# Substitutions in a nanobody against an HxlR-type protein

A tryptophan on one of the target's helices marks this binding site, offering a broad aromatic surface among small hydrophobic residues and acidic side chains. The target is a bacterial HTH hxlR-type domain-containing protein, and the binder is a 123-residue nanobody. Every structure and outcome here is a prediction, with no affinity measurement behind it.

Target sequence: MATPKPGMPVRGSRSGRPIMALLDLLGRRWVMRIIWELRAEALTFRALRARCEDMSPTVLNQRLHDLRDAGIIDSAEEGGYALSVLGAGLLESMGPLLHWSEKWQRALSKEKI

Starting nanobody: EVQLLESGGGEVQPGGSLRLSCAASGFTIRRGAVSWYRQAPGKQREWVSTIYHKGETLYAESVKGRFTISRDNAKNTLYLQMSSLRAEDTAVYYCARYGPKYTSGNYDYLFVWGQGTLVTVKP

A model of the two together, with the target as the first chain:
Amino acid sequence: MATPKPGMPVRGSRSGRPIMALLDLLGRRWVMRIIWELRAEALTFRALRARCEDMSPTVLNQRLHDLRDAGIIDSAEEGGYALSVLGAGLLESMGPLLHWSEKWQRALSKEKI
Amino acid sequence: EVQLLESGGGEVQPGGSLRLSCAASGFTIRRGAVSWYRQAPGKQREWVSTIYHKGETLYAESVKGRFTISRDNAKNTLYLQMSSLRAEDTAVYYCARYGPKYTSGNYDYLFVWGQGTLVTVKP
Repeated sequence: MATPKPGMPVRGSRSGRPIMALLDLLGRRWVMRIIWELRAEALTFRALRARCEDMSPTVLNQRLHDLRDAGIIDSAEEGGYALSVLGAGLLESMGPLLHWSEKWQRALSKEKI
Repeated sequence: EVQLLESGGGEVQPGGSLRLSCAASGFTIRRGAVSWYRQAPGKQREWVSTIYHKGETLYAESVKGRFTISRDNAKNTLYLQMSSLRAEDTAVYYCARYGPKYTSGNYDYLFVWGQGTLVTVKP
């Protein structure tokens, strides 16, 4: 399955709107988790698998290919993978959503009481 | 244990220069992004500059052309060379293990900060 990119037809958008390409990429299993685990430093393939519940090597390889092809991660000097400048910017842009998701969790927990 | 220790702050006249250092332990600076932030009295902490794992640098507009971020990978140390200092640069300067900054707010959920080093630009 080809890596979603701005300007290309993707699920939910024939015109290739950038937000739809982004949502298609981020919706692939483990993609968001990999970005999150790389937030602080480069990690090796083995370290990423361990942090991602021992994801199959085949799946991890495909996700890393997709993320590199989209320019979100780079190979790091002395081994492993790290967020690119673009990828770090993406993670930073998601901060408000992360904050909102915590509010959402609290709202649902309070409702149950 | 990740630790960051800033140094090199002090008093300086307008137009002067200072070089800040941040010694890191518990992680390898070149494997991620590291940043400088500053906080002036009564203001929110603001992003100053970031250097990324491949050596790319970004600067806040307020310091472009006057400040230079760099690192010494062998010493695992981050630097901020400040020149043409102005009164508005007076602040406590912090290094941080953090990705690139967008505007202030909720992304402070990242991580280890140093204790800070005070820079005072006197009239």

Numbering runs sequentially along each chain and follows no antibody scheme. At the start, the binder's CDR1 loop met target Ala42, Glu78 and Gly79, CDR2 covered target Asp74 and Val85, and CDR3 reached the tryptophan, Trp36. Each round altered the best binder so far, called the parent.

## Round 1: G99N

Binder Gly99, in CDR3, had no steady target contact. Set against the parent, the G99N variant was a stronger predicted binder and was kept.

The pose shifted, and the Asn99 backbone hydrogen-bonded to target Arg39. The binder gained contacts with target Ala40 and Ala76 while losing bonds to Glu41 and Glu92. Replacing a flexible glycine may have favored a different loop shape.

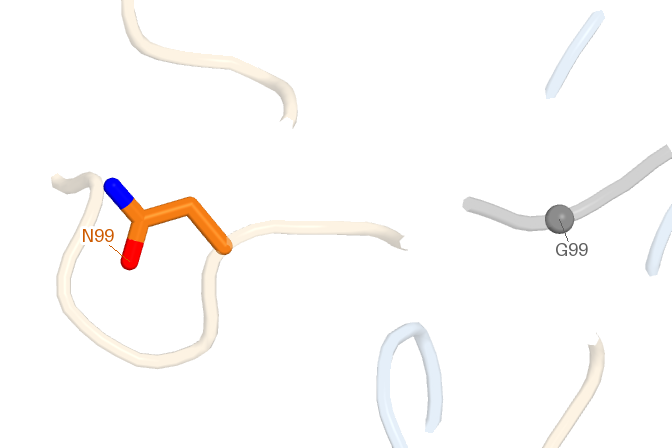
G99N is shown with the old residue gray and the new one orange, and no target residue (blue in other close-ups) near enough to draw. Throughout, dashed lines are the polar contacts of just the one model drawn; the discussion ignores those that don't recur across predictions.

## Round 2: E56L

Binder Glu56, in CDR2, rested on target Val85, near the like-charged Asp74. The model estimated that E56L diminished binding, so it was dropped.

Leucine kept the Val85 contact and removed the apparent repulsion, leaving the loss unexplained by the contacts.

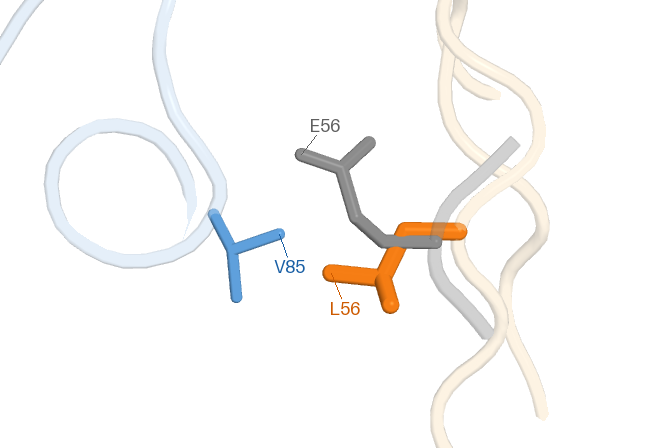
E56L is shown beside target Val85.

## Round 3: R30H and G32I

In CDR1, binder Arg30 formed a salt bridge with target Glu77, while Gly32 grazed target Ala40 and Glu41. Together, R30H and G32I greatly weakened predicted binding.

No reliable pose emerged. Isoleucine may have crowded a tight spot, although losing the arginine's charge could also have mattered.

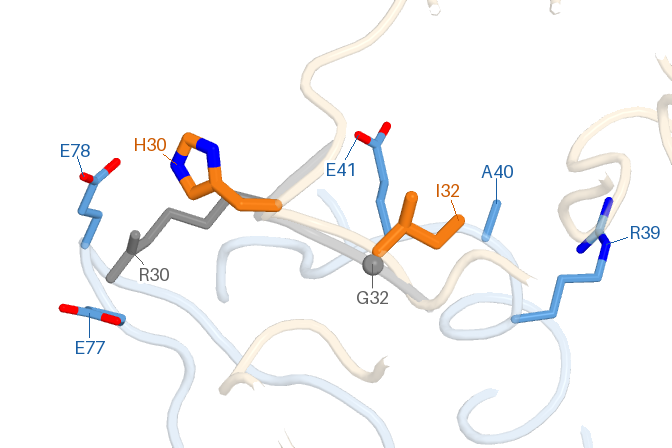
R30H and G32I are shown with target Arg39, Ala40, Glu41, Glu77 and Glu78.

## Round 4: G32E

Binder Gly32, lightly touching target Ala40 and Glu41, was now changed alone. Carrying G32E, the nanobody was predicted to bind far worse than the parent.

It could not be placed with confidence. Glutamate probably brought too much bulk, along with a negative charge beside target Glu41.

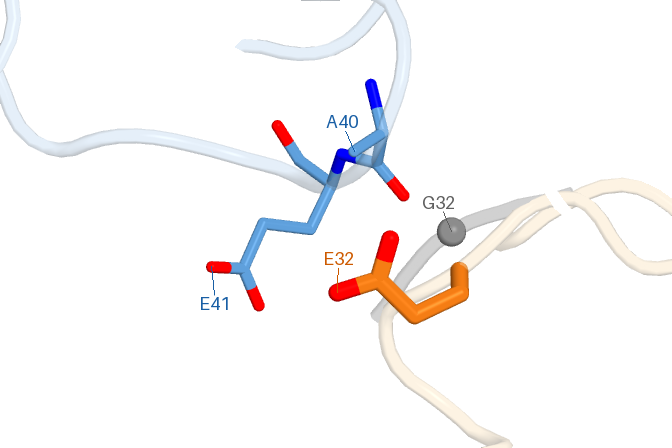
G32E is shown with target Ala40 and Glu41.

## Round 5: L58K and P100A

Binder Leu58, in CDR2, lay against target Val85. In CDR3, Pro100 touched target Ala40 and made a backbone hydrogen bond to Arg39. In the model, the variant seemed to bind more strongly than the parent, and both substitutions were carried forward.

Lys58 still touched Val85, and Ala100 kept the backbone bond but left Ala40. Binder Glu56 no longer sat near target Asp74. Better charge balance or a freer backbone may have helped.

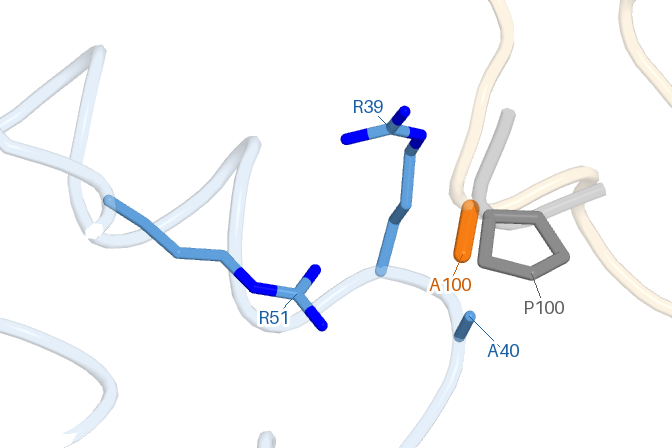
P100A is shown with target Arg39, Ala40 and Arg51.

## Round 6: G32W and A33I

Binder Gly32 skimmed target Ala40 and Glu41, and its neighbor Ala33 had no lasting contact. Compared with the parent, this variant was a much weaker predicted binder.

Its pose was uncertain. The result again suggested little room at position 32, though Ile33 may have contributed.

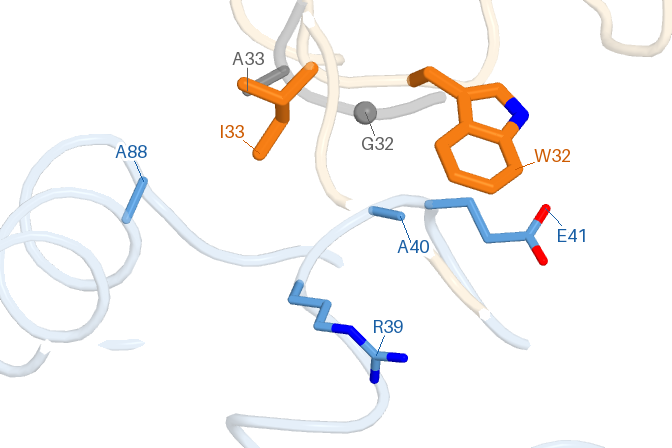
G32W and A33I are shown with target Arg39, Ala40, Glu41 and Ala88.

## Round 7: R31H and G105A

Binder Arg31, in CDR1, lay against target Ala42 and hydrogen-bonded to the backbones of Ala42 and Gly79. In CDR3, the Gly105 backbone bonded to target Glu102. The model estimated that the pair sharply diminished binding.

His31 kept the backbone-to-backbone bond and reached target Glu78, but lost arginine's other contacts. Ala105 only brushed Glu102. Histidine was plausibly too short to span the target's loops, though neither change was tested alone.

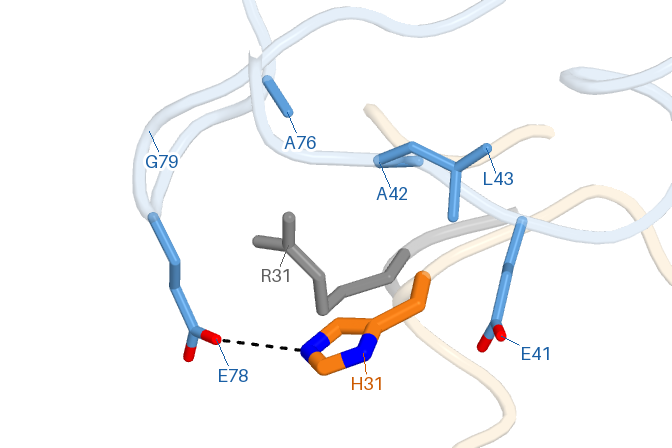
R31H is shown with target residues including Ala42, Glu78 and Gly79.

## Round 8: K54E and Y98D

Binder Lys54, in CDR2, formed a salt bridge with target Asp74. Tyr98, in CDR3, nestled against target Arg39, Ala40 and Leu91. K54E with Y98D severely weakened predicted binding.

The model found no dependable pose. Placing an acid opposite Asp74 and removing an aromatic ring could each have been costly.

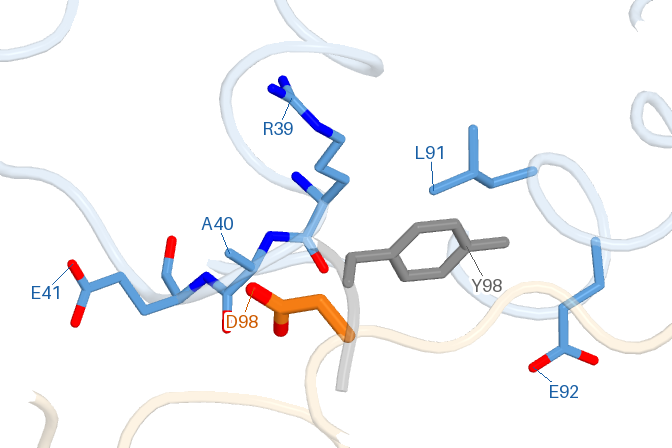
Y98D is shown with target Arg39, Ala40, Glu41, Leu91 and Glu92.

## Round 9: A100R and Y107G

In CDR3, binder Ala100 bonded through its backbone to target Arg39, and Tyr107 covered target Leu98, His99 and Glu102. With both substitutions, the nanobody was expected to bind much like the parent, which was retained.

Arg100 kept the backbone bond and gained a salt bridge to target Glu41, but approached the positive Arg51. Gly107 made no steady contact. Gains and losses may have cancelled.

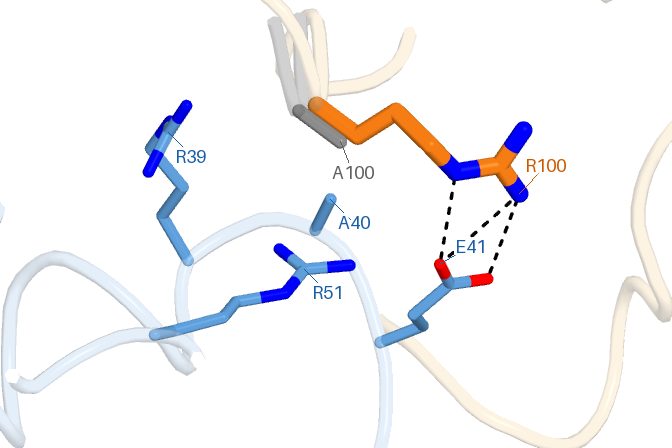
A100R is shown with target Arg39, Ala40, Glu41 and Arg51.

## Round 10: Y98F and Y102W

Binder Tyr98 contacted target Arg39, Ala40 and Leu91. Further along CDR3, Tyr102 leaned on target Trp36 and made a backbone bond to Arg39. The modelled variant appeared to bind far less strongly than the parent.

Phe98 exchanged target Ala40 for Glu92, while Trp102 stayed on Trp36 but lost the backbone bond. Keeping both rings aromatic was apparently insufficient, perhaps because their exact fit mattered.

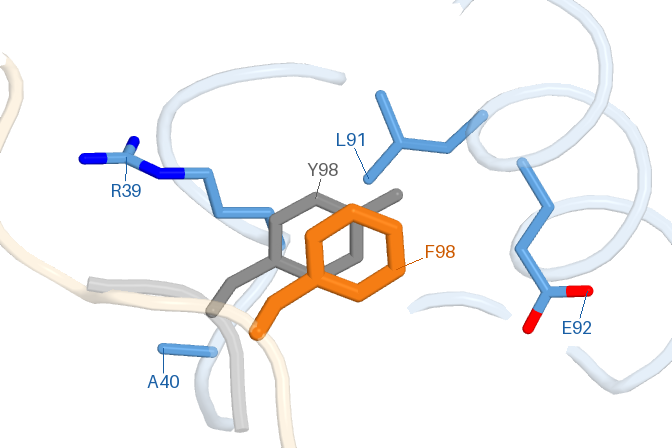
Y98F is shown with target Arg39, Ala40, Leu91 and Glu92.

## Round 11: E56F

Binder Glu56 rested on target Val85. Relative to the parent, the E56F variant was a weaker predicted binder.

Phe56 touched Val85, but binder Lys58 no longer did. Since leucine also fared worse here, this position may prefer a polar or charged side chain.

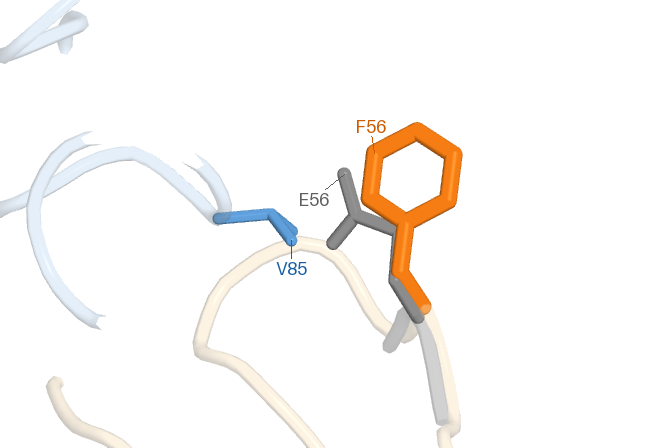
E56F is shown beside target Val85.

## Round 12: R31K and G32A

Binder Arg31 held target Ala42 and Gly79, while Gly32 scarcely reached target Ala40 and Glu41. The model estimated that the pair left binding about unchanged, and neither was kept.

Lys31 retained only the backbone-to-backbone bond with Ala42, whereas Ala32 settled against Glu41. The added methyl group may have offset the loss of arginine's contacts.

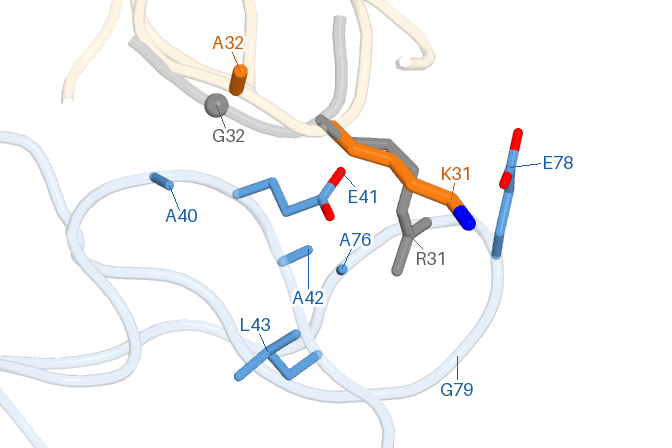
R31K and G32A are shown with target residues including Ala40, Glu41, Ala42 and Gly79.

## Round 13: G32A and G105K

Binder Gly32 grazed target Ala40 and Glu41, and the Gly105 backbone bonded to target Glu102. G32A with G105K improved predicted binding, and the variant became the parent.

Ala32 again met Glu41, while Lys105 had no stable contact. Binder Arg31 gained a bond to the backbone of target Glu77, and binder Arg97 touched target Ala40. A snug alanine beside an intact arginine could explain the gain, though lysine's charge might also suit this acidic site.

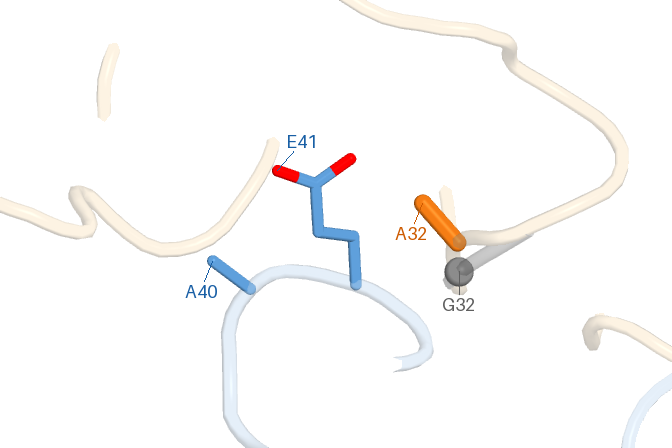
G32A is shown with target Ala40 and Glu41.

## Round 14: R97A and S104R

In CDR3, binder Arg97 lay against target Ala40, and Ser104 brushed target Glu102. Carrying R97A and S104R, the nanobody was predicted to bind far worse than the parent.

Ala97 lost contact and Arg104 added none. Binder His53 and Tyr98 also lost their packing against target Asp74 and Ala40, respectively, suggesting that Arg97 may have supported the wider interface.

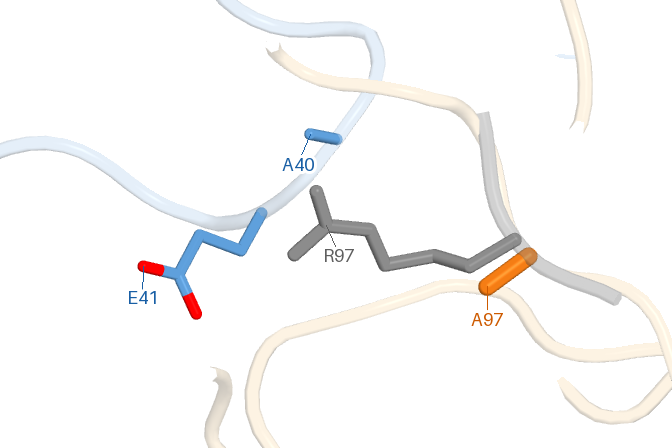
R97A is shown with target Ala40 and Glu41.

## Round 15: Y102S and Y107L

Binder Tyr102 touched target Trp36 and hydrogen-bonded to target Glu102, while Tyr107 covered target Leu98 and His99. The computed variant seemed to bind about as strongly as the parent and was not adopted.

Ser102 made a backbone bond to target Arg39, and Leu107 had no persistent contact. Either these rings contributed little or the new bond compensated.

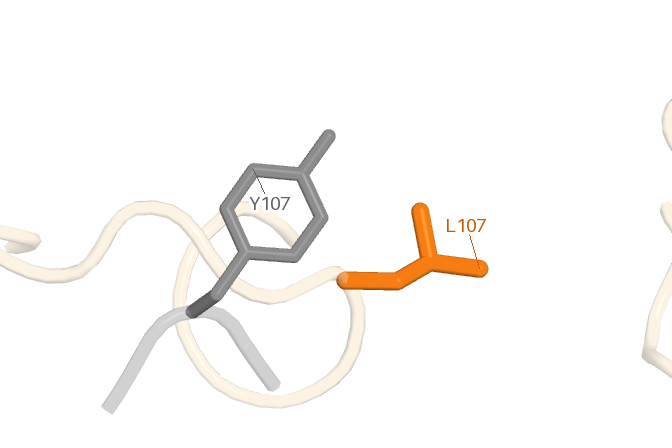
Y107L is shown with no target residue near enough to draw.

## Round 16: R31S and Y98I

Binder Arg31 bonded to target Ala42, Glu77 and Gly79, and Tyr98 contacted target Arg39, Ala40 and Leu91. Against the parent, this variant was a much weaker predicted binder.

Ser31 kept the Ala42 backbone bond and reached target Glu41, but lost Glu77 and Gly79. Ile98 lost Leu91, and binder Asn99 released Arg39. The smaller side chains may have loosened both loops.

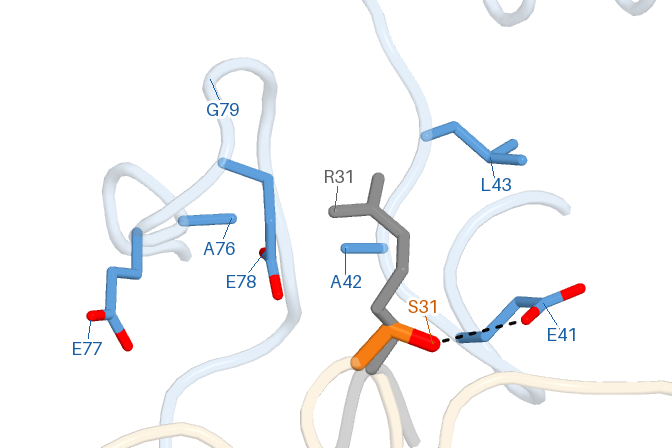
R31S is shown with target residues including Glu41, Ala42, Glu77 and Gly79.

## Round 17: H53R and Y107L

Binder His53, in CDR2, hydrogen-bonded to target Asp74 and fitted against Asp74, Ala76 and Ala82. Binder Tyr107 touched target Leu98 and His99. H53R with Y107L greatly weakened predicted binding.

Arg53 formed a salt bridge with Asp74 but left Ala76, and binder Arg31 lost target Ala42 and Glu77. Leu107 preserved tyrosine's contacts, so the longer arginine was the likelier cause, perhaps by displacing CDR1.

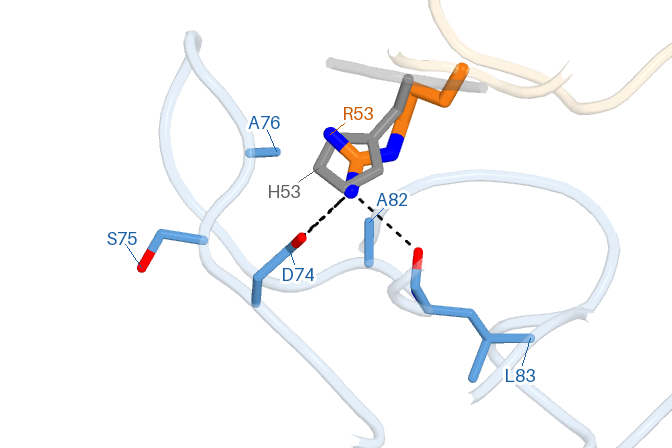
H53R is shown with target Asp74, Ser75, Ala76, Ala82 and Leu83.

## Round 18: R31H and Y98W

Binder Arg31 linked target Ala42, Glu77 and Gly79, while Tyr98 sat against target Arg39, Ala40 and Leu91. Bearing both substitutions, the nanobody was expected to bind worse than the parent.

His31 bonded only to target Ala42 and Glu78, and Trp98 traded target Ala40 for Trp36. Losing arginine's reach probably hurt, though the contacts did not explain why the penalty was milder than in round 7.

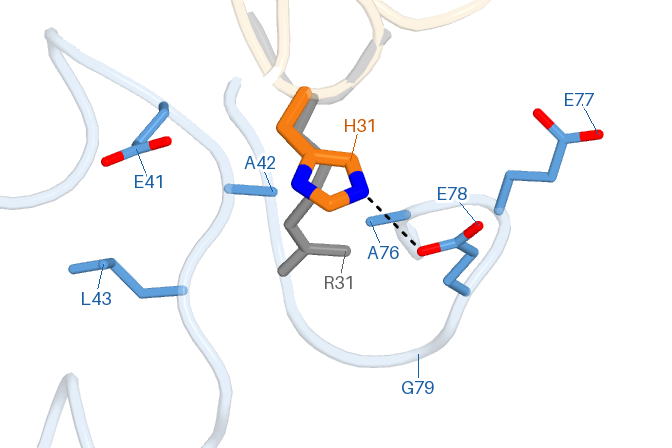
R31H is shown with target residues including Ala42, Glu77, Glu78 and Gly79.

## Round 19: K58W and Y102K

Binder Lys58 touched target Val85, and Tyr102 contacted target Trp36 and Glu102. In the model, the variant appeared to bind far less strongly than the parent.

No trustworthy pose was available to explain this. Position 102 had tolerated serine, so the bulk of Trp58 or the charge of Lys102 may have been responsible.

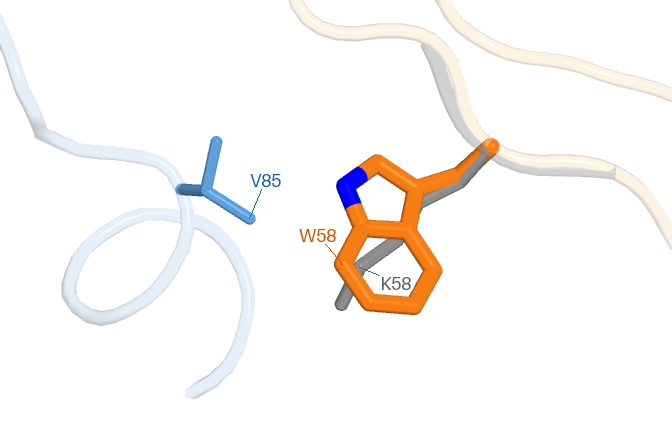
K58W is shown beside target Val85.

## The resulting design

The best design came from round 13 and carried G32A, L58K, G99N, P100A and G105K. It was predicted to bind far better than the start, with a confidently modelled interface.

Final nanobody: EVQLLESGGGEVQPGGSLRLSCAASGFTIRRAAVSWYRQAPGKQREWVSTIYHKGETKYAESVKGRFTISRDNAKNTLYLQMSSLRAEDTAVYYCARYNAKYTSKNYDYLFVWGQGTLVTVKP

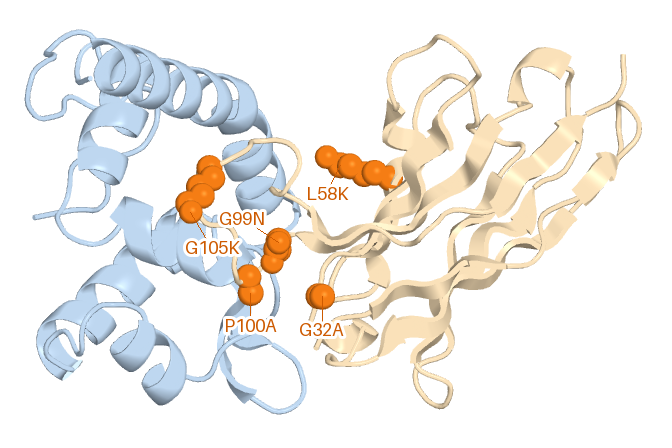
The final complex is shown with the target pale blue, the binder pale orange and the side chains that differ from the start as orange spheres.

## What the predictions favored

In CDR1, the predictions favored arginine at binder position 31, bonding to the backbone of target Ala42, Glu77 and Gly79, beside a small residue at 32. In CDR2, they favored His53 and the positive Lys54 against target Asp74, with Tyr52, Glu56 and Lys58 around target Val85. In CDR3, they favored Arg97 on target Ala40, Tyr98 against target Arg39, Ala40 and Leu91, and backbone bonds from Asn99 and Ala100 to target Arg39. Binder Tyr102 and Tyr107 appeared more replaceable. Many of these preferences rested on paired substitutions, so individual credit remained uncertain.

The predictions argued against bulk at binder position 32, hydrophobic replacements at 56, acids at 54 and 98 together, and shorter side chains at 31 or 97. They also argued against gaining a salt bridge at the expense of existing bonds to the target's backbone.